Q: What is the target?

A: It is a winged helix-turn-helix DNA-binding domain protein from an unclassified Caudoviricetes virus, possibly one domain of a longer chain.

Target sequence: MAKVNGDGGSCLTQRIRRYIIKVNRVVDIDELDAVFDDRRRAISVALGYVVTHRGVVRVGRGEYAPDGKYYSVESVSSKIRSALTIGKEVSSSELMSIAGIEKAALFFKITQLRKDGLKIFSMRDVESGETIYMRVKK

Q: Which site is in play, and with what binder? The starting minibinder is: MRARRRAFLKRLRSVFFLILLALSDSGEDDRRMQTIARIFDRFQPINPSDVSKTDDQLLDQLRRDFARNGLPIDFDAFEDALQ

This is the structural model for those sequences.
């Protein structure tokens, strides 16, 4: 079973692994899809084998990085949580920049953090029109 | 000129956040915190250019909302913080 499905990606698996190690940063599946001519599904299967064969770790949904590097296993949610210091006003633009995400994704991540129990209040900044967040203790 | 209104709304936001932070630090009930947050949402107009209400009219509305909800906030002290 593994030979039929997994062996088909041996060259692709090695190319993806070498690419991730060479760029030495977090990459997502959309970047890999743009870099490699292979079909997206084949890339996804190859990533499963790359993580299993060590040297690459999954650091978030669809995100991969070299194993044992300075990259913490810090997800987008962890970056946002770390930026939300209790009592500090933080703009939506600042959070988007820190986490490397777009506005719609930020809204989703804030909702997830609230469901996880974080008390995060939001208000509109009248000068910029963007959302200002503050985490409070509870 | 809208600079005065924008400065007022920015100060209002900061005071609202400070109130929420202080109540959270004192262990205030989640239900009361949500009530206060809901009141604050009523004073974040979609269009800050809309000056159909004066700053005093907005404060009067807020005072009525505090009183209607029985909030434990001294509104005179709140108004002083907005100076």
């Amino acid at each position: 079973m593994a030979k039929v499905n997994g062996d088909g990606g041996s060259c692709l698996t090695q190319r993806i692994r070498r690419y991730i190690i060479k760029v030495n940063r977090v990459v997502d599946i959309d970047e890999l899809d743009a870099v490699f001519d292979d079909r997206r599904r084949a890339i996804s299967v190859a990533l499963g084998y790359v993580v299993t064969h060590r040297g690459v770790v999954r650091v978030g949904r669809g995100e991969y990085a070299p194993d044992g590097k300075y990259y913490s296993v810090e997800s987008v949610s962890s970056k946002i949580r770390s930026a939300l210091t209790i009592g500090k006003e933080v703009s939506s633009s600042e959070l988007m920049s820190i986490a490397g995400i777009e506005k719609a994704a930020l809204f989703f991540k804030i909702t997830q953090l609230r469901k996880d129990g974080l008390k995060i209040f939001s208000m509109r900044d009248v000068e910029s029109g963007e959302t200002i967040y503050m985490r409070v203790k509870k | 000129m809208r600079a005065r209104r924008r400065a007022f709304l920015k100060r209002l936001r900061s005071v609202f956040f400070l109130i929420l932070l202080a109540l959270s630090d004192s262990g205030e009930d989640d239900r009361r915190m949500q009530t206060i947050a809901r009141i604050f949402d009523r004073f974040q107009p979609i269009n800050p250019s809309d000056v159909s209400k004066t700053d005093d009219q907005l404060l009067d509305q807020l005072r009525r909302d505090f009183a209607r909800n029985g909030l434990p906030i001294d509104f005179d002290a709140f108004e002083d913080a907005l100076q």

A: The target's site comprises strand residues Phe121 to Asp125 and Ile132 to Met134, with nearby loops that include Glu89, Lys119, Val126, Glu127, Val136 and Lys137. The starting binder has no reliable placement on the target. All structures and binding changes here come from computer prediction, not laboratory measurement. Each trial mutates the best binder so far, called the parent sequence.

Q: What happens with Phe16→Trp and Phe17→Lys in the binder's first helix, plus Glu28→Pro in the following loop?

A: Predicted binding is reduced. Neither version docks convincingly, so no contacts explain the difference. The starting design stays the parent sequence.

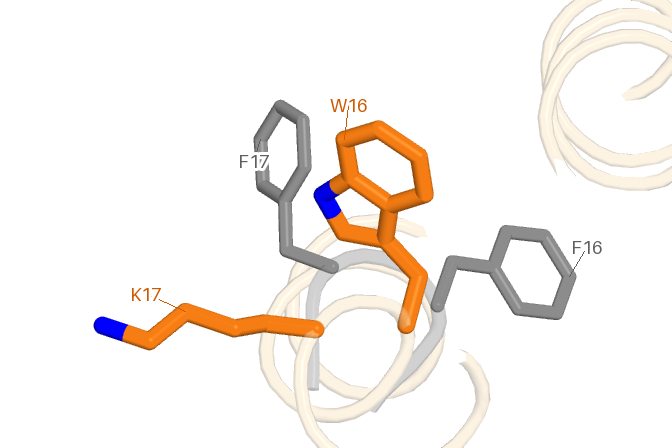
Phe16→Trp and Phe17→Lys, with no target residue near enough to draw; close-ups show old side chains in gray, new ones in orange and target residues in blue. Only one of the repeated predictions is pictured each time, with dashes for its possible hydrogen bonds; some don't hold up in repeat predictions, and the text doesn't count them.

Q: How about Leu20→Phe in the first helix and Asp30→Ala in the second?

A: This variant is expected to be a weaker binder and is dropped. It enlarges a hydrophobic side chain and removes a charge, but without a settled pose the cause is unclear.

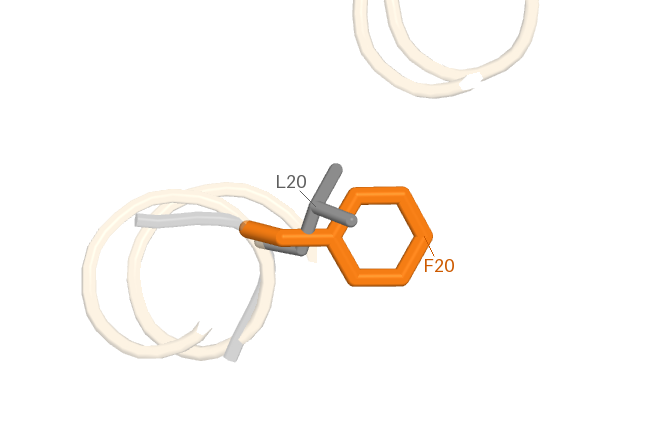
Leu20→Phe, with the old binder laid onto the new pose and no target residue in range.

Q: And Phe16→Asp with Leu21→Glu?

A: The pair is predicted to bind more weakly and is not kept. Replacing hydrophobic side chains with acids could hinder burial of the first helix, though there is still no dependable pose to check.

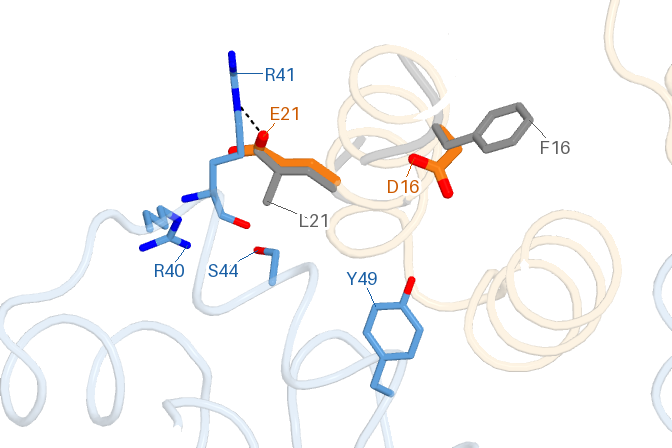
Phe16→Asp and Leu21→Glu near target Arg40, Arg41, Ser44 and Tyr49, with the old binder laid onto the new pose.

Q: What does Asp25→Glu do at the end of the first helix?

A: Predicted binding is improved, and this becomes the parent sequence. The binder now has a credible pose, yet Glu25 makes no consistent contact with the target. Glutamate suits a helix better than aspartate, so the benefit may be indirect.

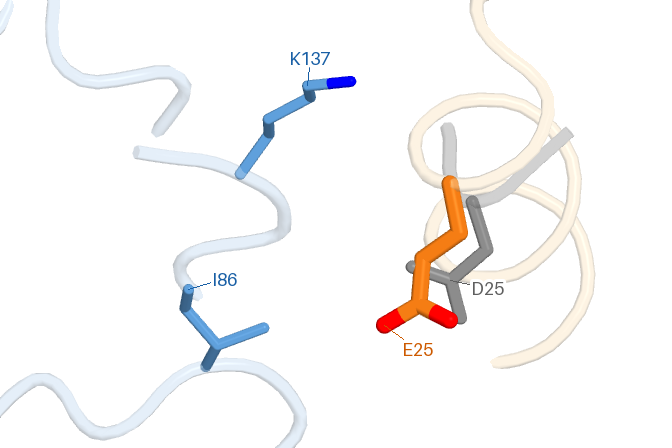
Asp25→Glu with target Ile86 and Lys137.

Q: What about Phe16→Ala with Gln44→Asn in the second helix?

A: The result is expected to be a weaker binder, so both are discarded. In the parent sequence, Phe16 rests against target Met123 and Gln44 grazes target Arg124; the variant loses its clear pose. Removing a large ring may cost packing, but the two effects cannot be separated.

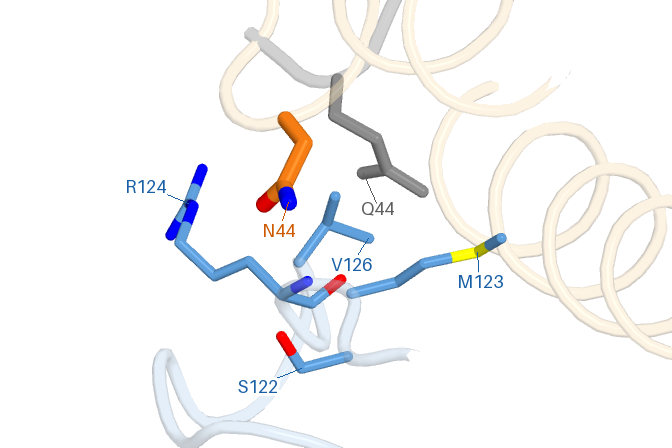
Gln44→Asn with target Ser122, Met123, Arg124 and Val126, the variant laid onto the earlier pose.

Q: How do Pro48→Val in the second helix and Ile73→Val in a loop fare?

A: Together they are predicted to bind more tightly, and both are carried forward. Pro48 only brushes target Val126, whereas Val48 packs against it, a good hydrophobic match. Position 73 has no lasting target contact either way, making Val48 the likelier contributor, though unproven. Binder Ser24 also shifts its hydrogen bond from the target backbone at Val136 to that at Lys137.

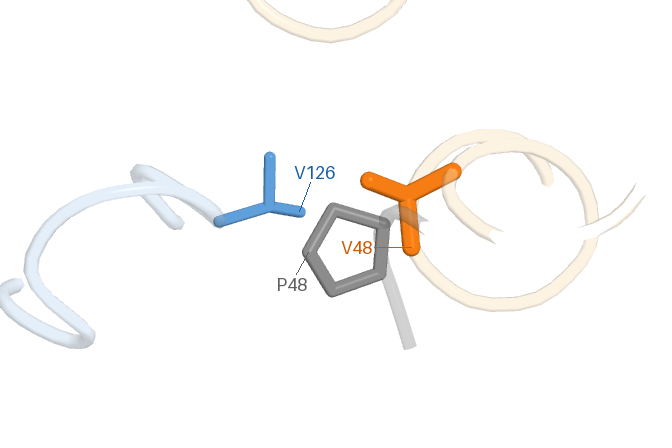
Pro48→Val with target Val126.

Q: What if Ser24→Gln is made in the first helix?

A: Predicted binding is greatly reduced, and serine stays. Ser24 nestles against target Val136 while bonding to the Lys137 backbone; with glutamine, the pose becomes uncertain. A short hydroxyl side chain can work close to a backbone, where a longer amide probably does not fit.

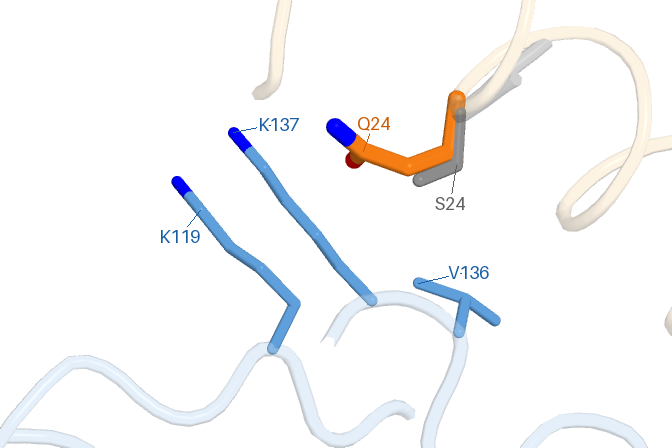
Ser24→Gln with target Lys119, Val136 and Lys137.

Q: And Arg6→Val, near the start of that helix?

A: This is expected to be a stronger binder and becomes the parent sequence. Arg6 makes only glancing contact with target Val126 and Glu127, while Val6 sits snugly against both. Despite the nearby acid, this spot seems to reward compact nonpolar packing more than a long, charged side chain.

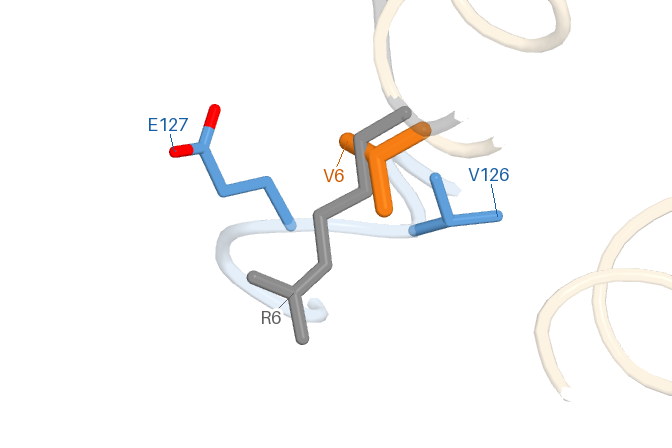
Arg6→Val with target Val126 and Glu127.

Q: What comes of Ala37→Phe and Phe40→Leu in the second helix?

A: The variant is predicted to bind far more weakly and is set aside. Ala37 lies against target Phe121 and Phe40 against target Met123, but no reliable pose survives the changes. A ring in alanine's place may crowd the target's strand, although Leu40 could also contribute.

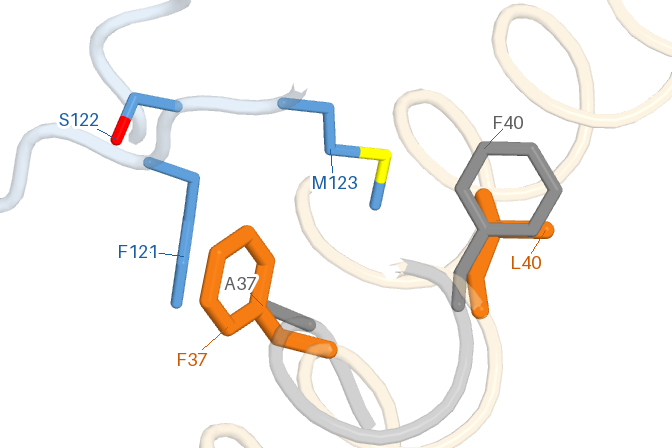
Ala37→Phe and Phe40→Leu with target Phe121, Ser122 and Met123.

Q: What about Lys10→Arg in the first helix, with Arg42→Asp and Pro45→Gln in the second?

A: Predicted binding is improved, and all three join the parent sequence. Lys10 forms a salt bridge with target Glu127; Arg10, with its broader charged group, also reaches Asp125. Positions 42 and 45 previously have no stable target contact, but now Asp42 skims target Arg124 and Gln45 packs against it. Binder Asp41 gains a salt bridge to Arg124, and binder Phe17 gains contact with target Ser122. Better charge matching is a plausible reason, but no single mutation can take the credit.

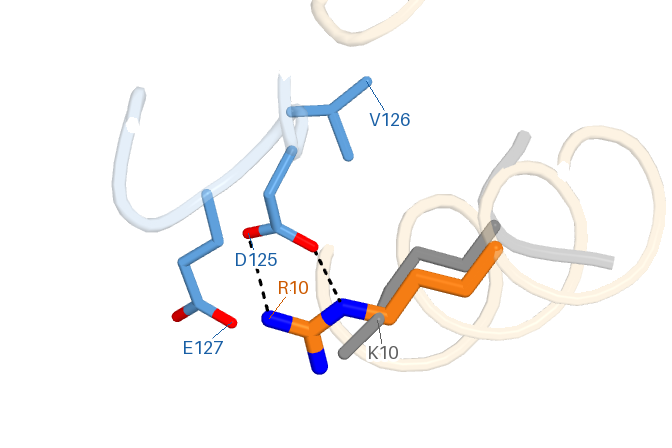
Lys10→Arg with target Asp125, Val126 and Glu127.

Q: Does Asp41→Glu, in the second helix, change anything?

A: It is predicted to bind more weakly, so aspartate remains. Asp41 engages target Arg124 through both a backbone hydrogen bond and a salt bridge, and Glu41 keeps only the former. Binder Phe17 also loses contact with target Ser122 and Tyr133, and binder Gln45 with Arg124. The charge is the same, so the extra length probably upsets the fit.

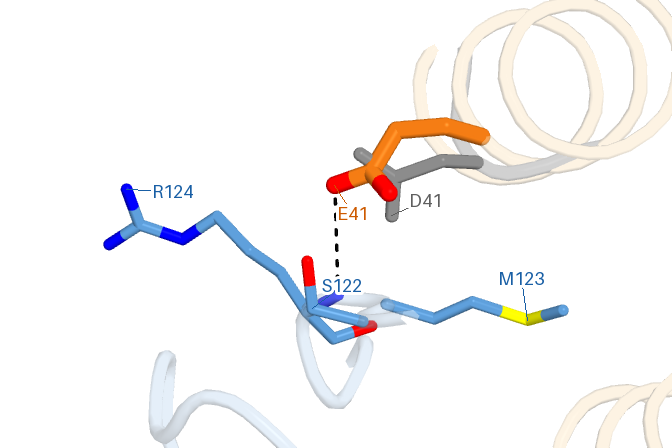
Asp41→Glu with target Ser122, Met123 and Arg124.

Q: How does Gln44→Asn do alongside Val51→Leu in a loop?

A: Predicted binding is reduced, and neither is kept. Gln44 now hydrogen-bonds to the target's Arg124 backbone and packs against Val126; the shorter Asn44 retains only the packing. Binder Phe17 loses contact with target Tyr133, and position 51 has no consistent target contact in either form. The lost bond may matter, but an indirect effect of Leu51 is also possible.

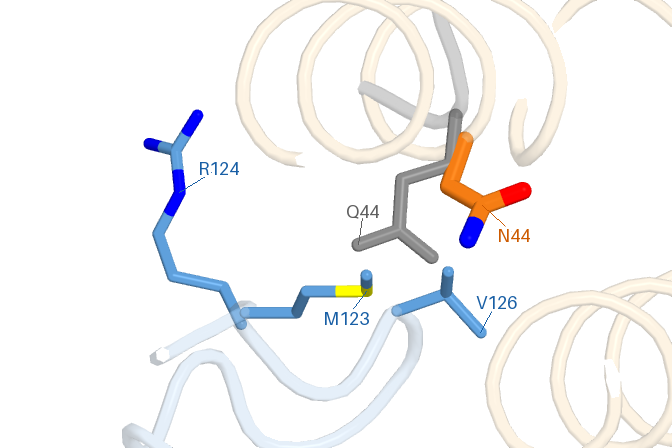
Gln44→Asn with target Met123, Arg124 and Val126.

Q: And Asp30→Glu?

A: Predicted binding is essentially unchanged, and the parent sequence keeps Asp30. Both acids lie against target Lys119, but only aspartate forms a salt bridge with it. That particular bridge appears to add little.

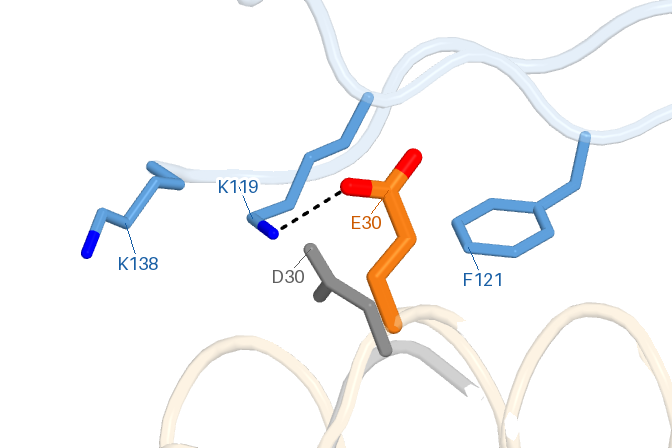
Asp30→Glu with target Lys119, Phe121 and Lys138.

Q: What happens with Arg13→Tyr in the first helix and Ala37→Ile in the second?

A: This is expected to be a much weaker binder and is rejected. Arg13 forms salt bridges with target Glu89 and Asp125 while packing against Met123 and Ile132, and Ala37 lightly touches target Phe121, Ser122 and Met123. The variant has no trustworthy pose. Tyrosine cannot supply the positive charge, and isoleucine may be too bulky; either could be responsible.

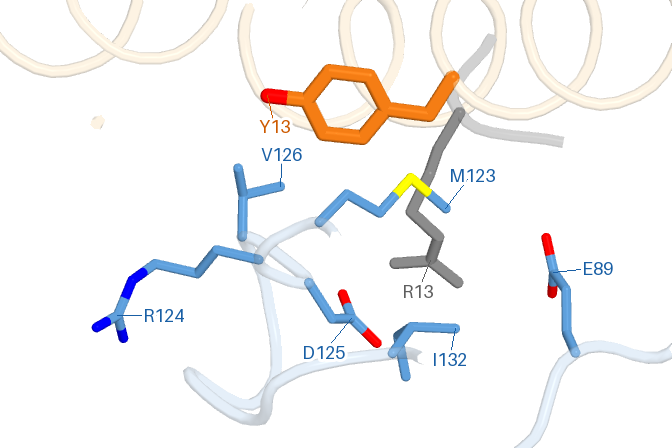
Arg13→Tyr with target Glu89, Met123, Arg124, Asp125, Val126 and Ile132.

Q: What about Arg13→Phe with Asp42→Glu?

A: Predicted binding is sharply reduced, so the parent sequence stands. Again the pose is lost. Phenylalanine might pack on target Met123 and Ile132, but it cannot pair with the acids. Asp42 only grazes target Arg124, and both variants lacking Arg13 fare badly, which points to the arginine without isolating it.

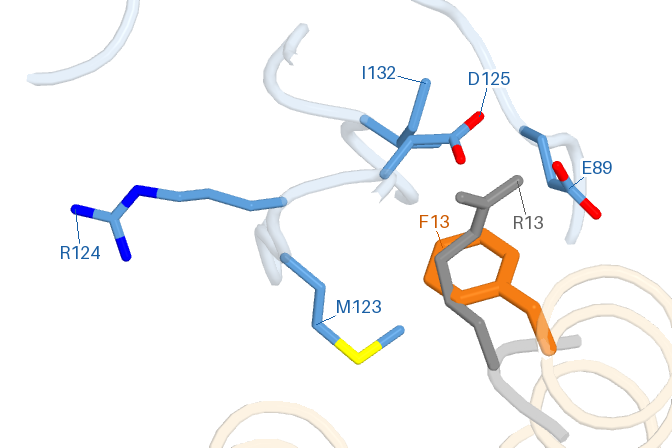
Arg13→Phe with target Glu89, Met123, Arg124, Asp125 and Ile132.

Q: And Phe40→Val with Gln44→Asn?

A: The pair is predicted to bind more tightly, and both are adopted. Val40 packs against target Met123 as Phe40 does, while Asn44 keeps the Val126 contact but gives up the Arg124 backbone bond. Binder Asp41 gains packing on Met123 and binder Asp42 a salt bridge to Arg124, while binder Phe16 leaves Met123. Smaller side chains may let the second helix settle differently. Since Asn44 also appears in two variants with reduced predicted binding, its effect may depend on its partners.

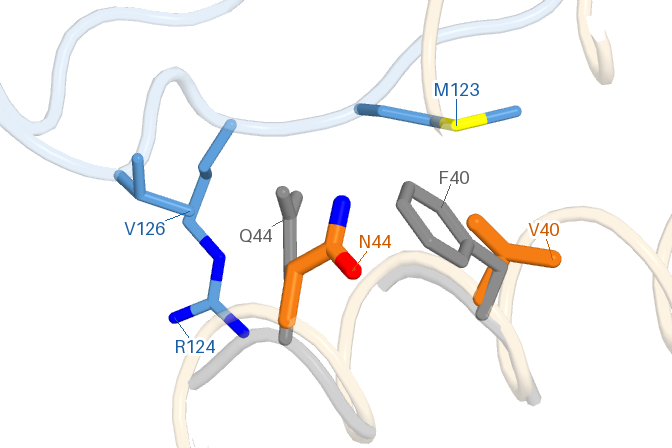
Phe40→Val and Gln44→Asn with target Met123, Arg124 and Val126.

Q: Which design is best overall?

A: It is that last variant, which has a confidently modelled interface and is expected to be a far stronger binder than the start. It carries Arg6→Val, Lys10→Arg, Asp25→Glu, Phe40→Val, Arg42→Asp, Gln44→Asn, Pro45→Gln, Pro48→Val and Ile73→Val.

Final sequence: MRARRVAFLRRLRSVFFLILLALSESGEDDRRMQTIARIVDDFNQINVSDVSKTDDQLLDQLRRDFARNGLPVDFDAFEDALQ

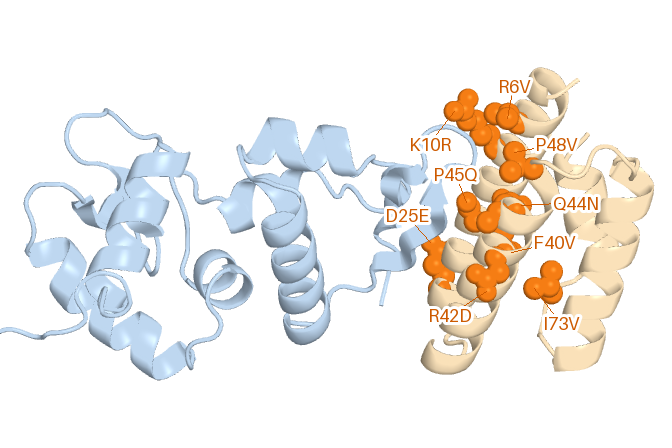
The final complex, with the target pale blue, the binder pale orange and side chains that differ from the start as orange spheres.

Q: What does this target want from a binder?

A: The predictions favor two helices that cover its hydrophobic residues and match the charges around them. On the binder's first helix, Arg10 and Arg13 meet target Glu89, Asp125 and Glu127, with binder Ser14 also bonding to Glu89. On the second, Asp41 and Asp42 meet target Arg124, and Gln45 packs against it.

For nonpolar cover, binder Phe17 spans a patch including target Phe121, Met123, Ile132 and Met134. Binder Leu20 and Met33 lie on Phe121, Leu21 on Val136 and Val40 on Met123. Binder Val6, Leu9, Asn44 and Val48 gather around target Val126, where compact side chains do well.

The predictions also favor short side chains where the binder bonds to the target's backbone, so avoid lengthening Ser24 or Asp41. With less certainty, since these mutations come in pairs, avoid aromatic replacements for Arg13 and bulky residues in place of Ala37.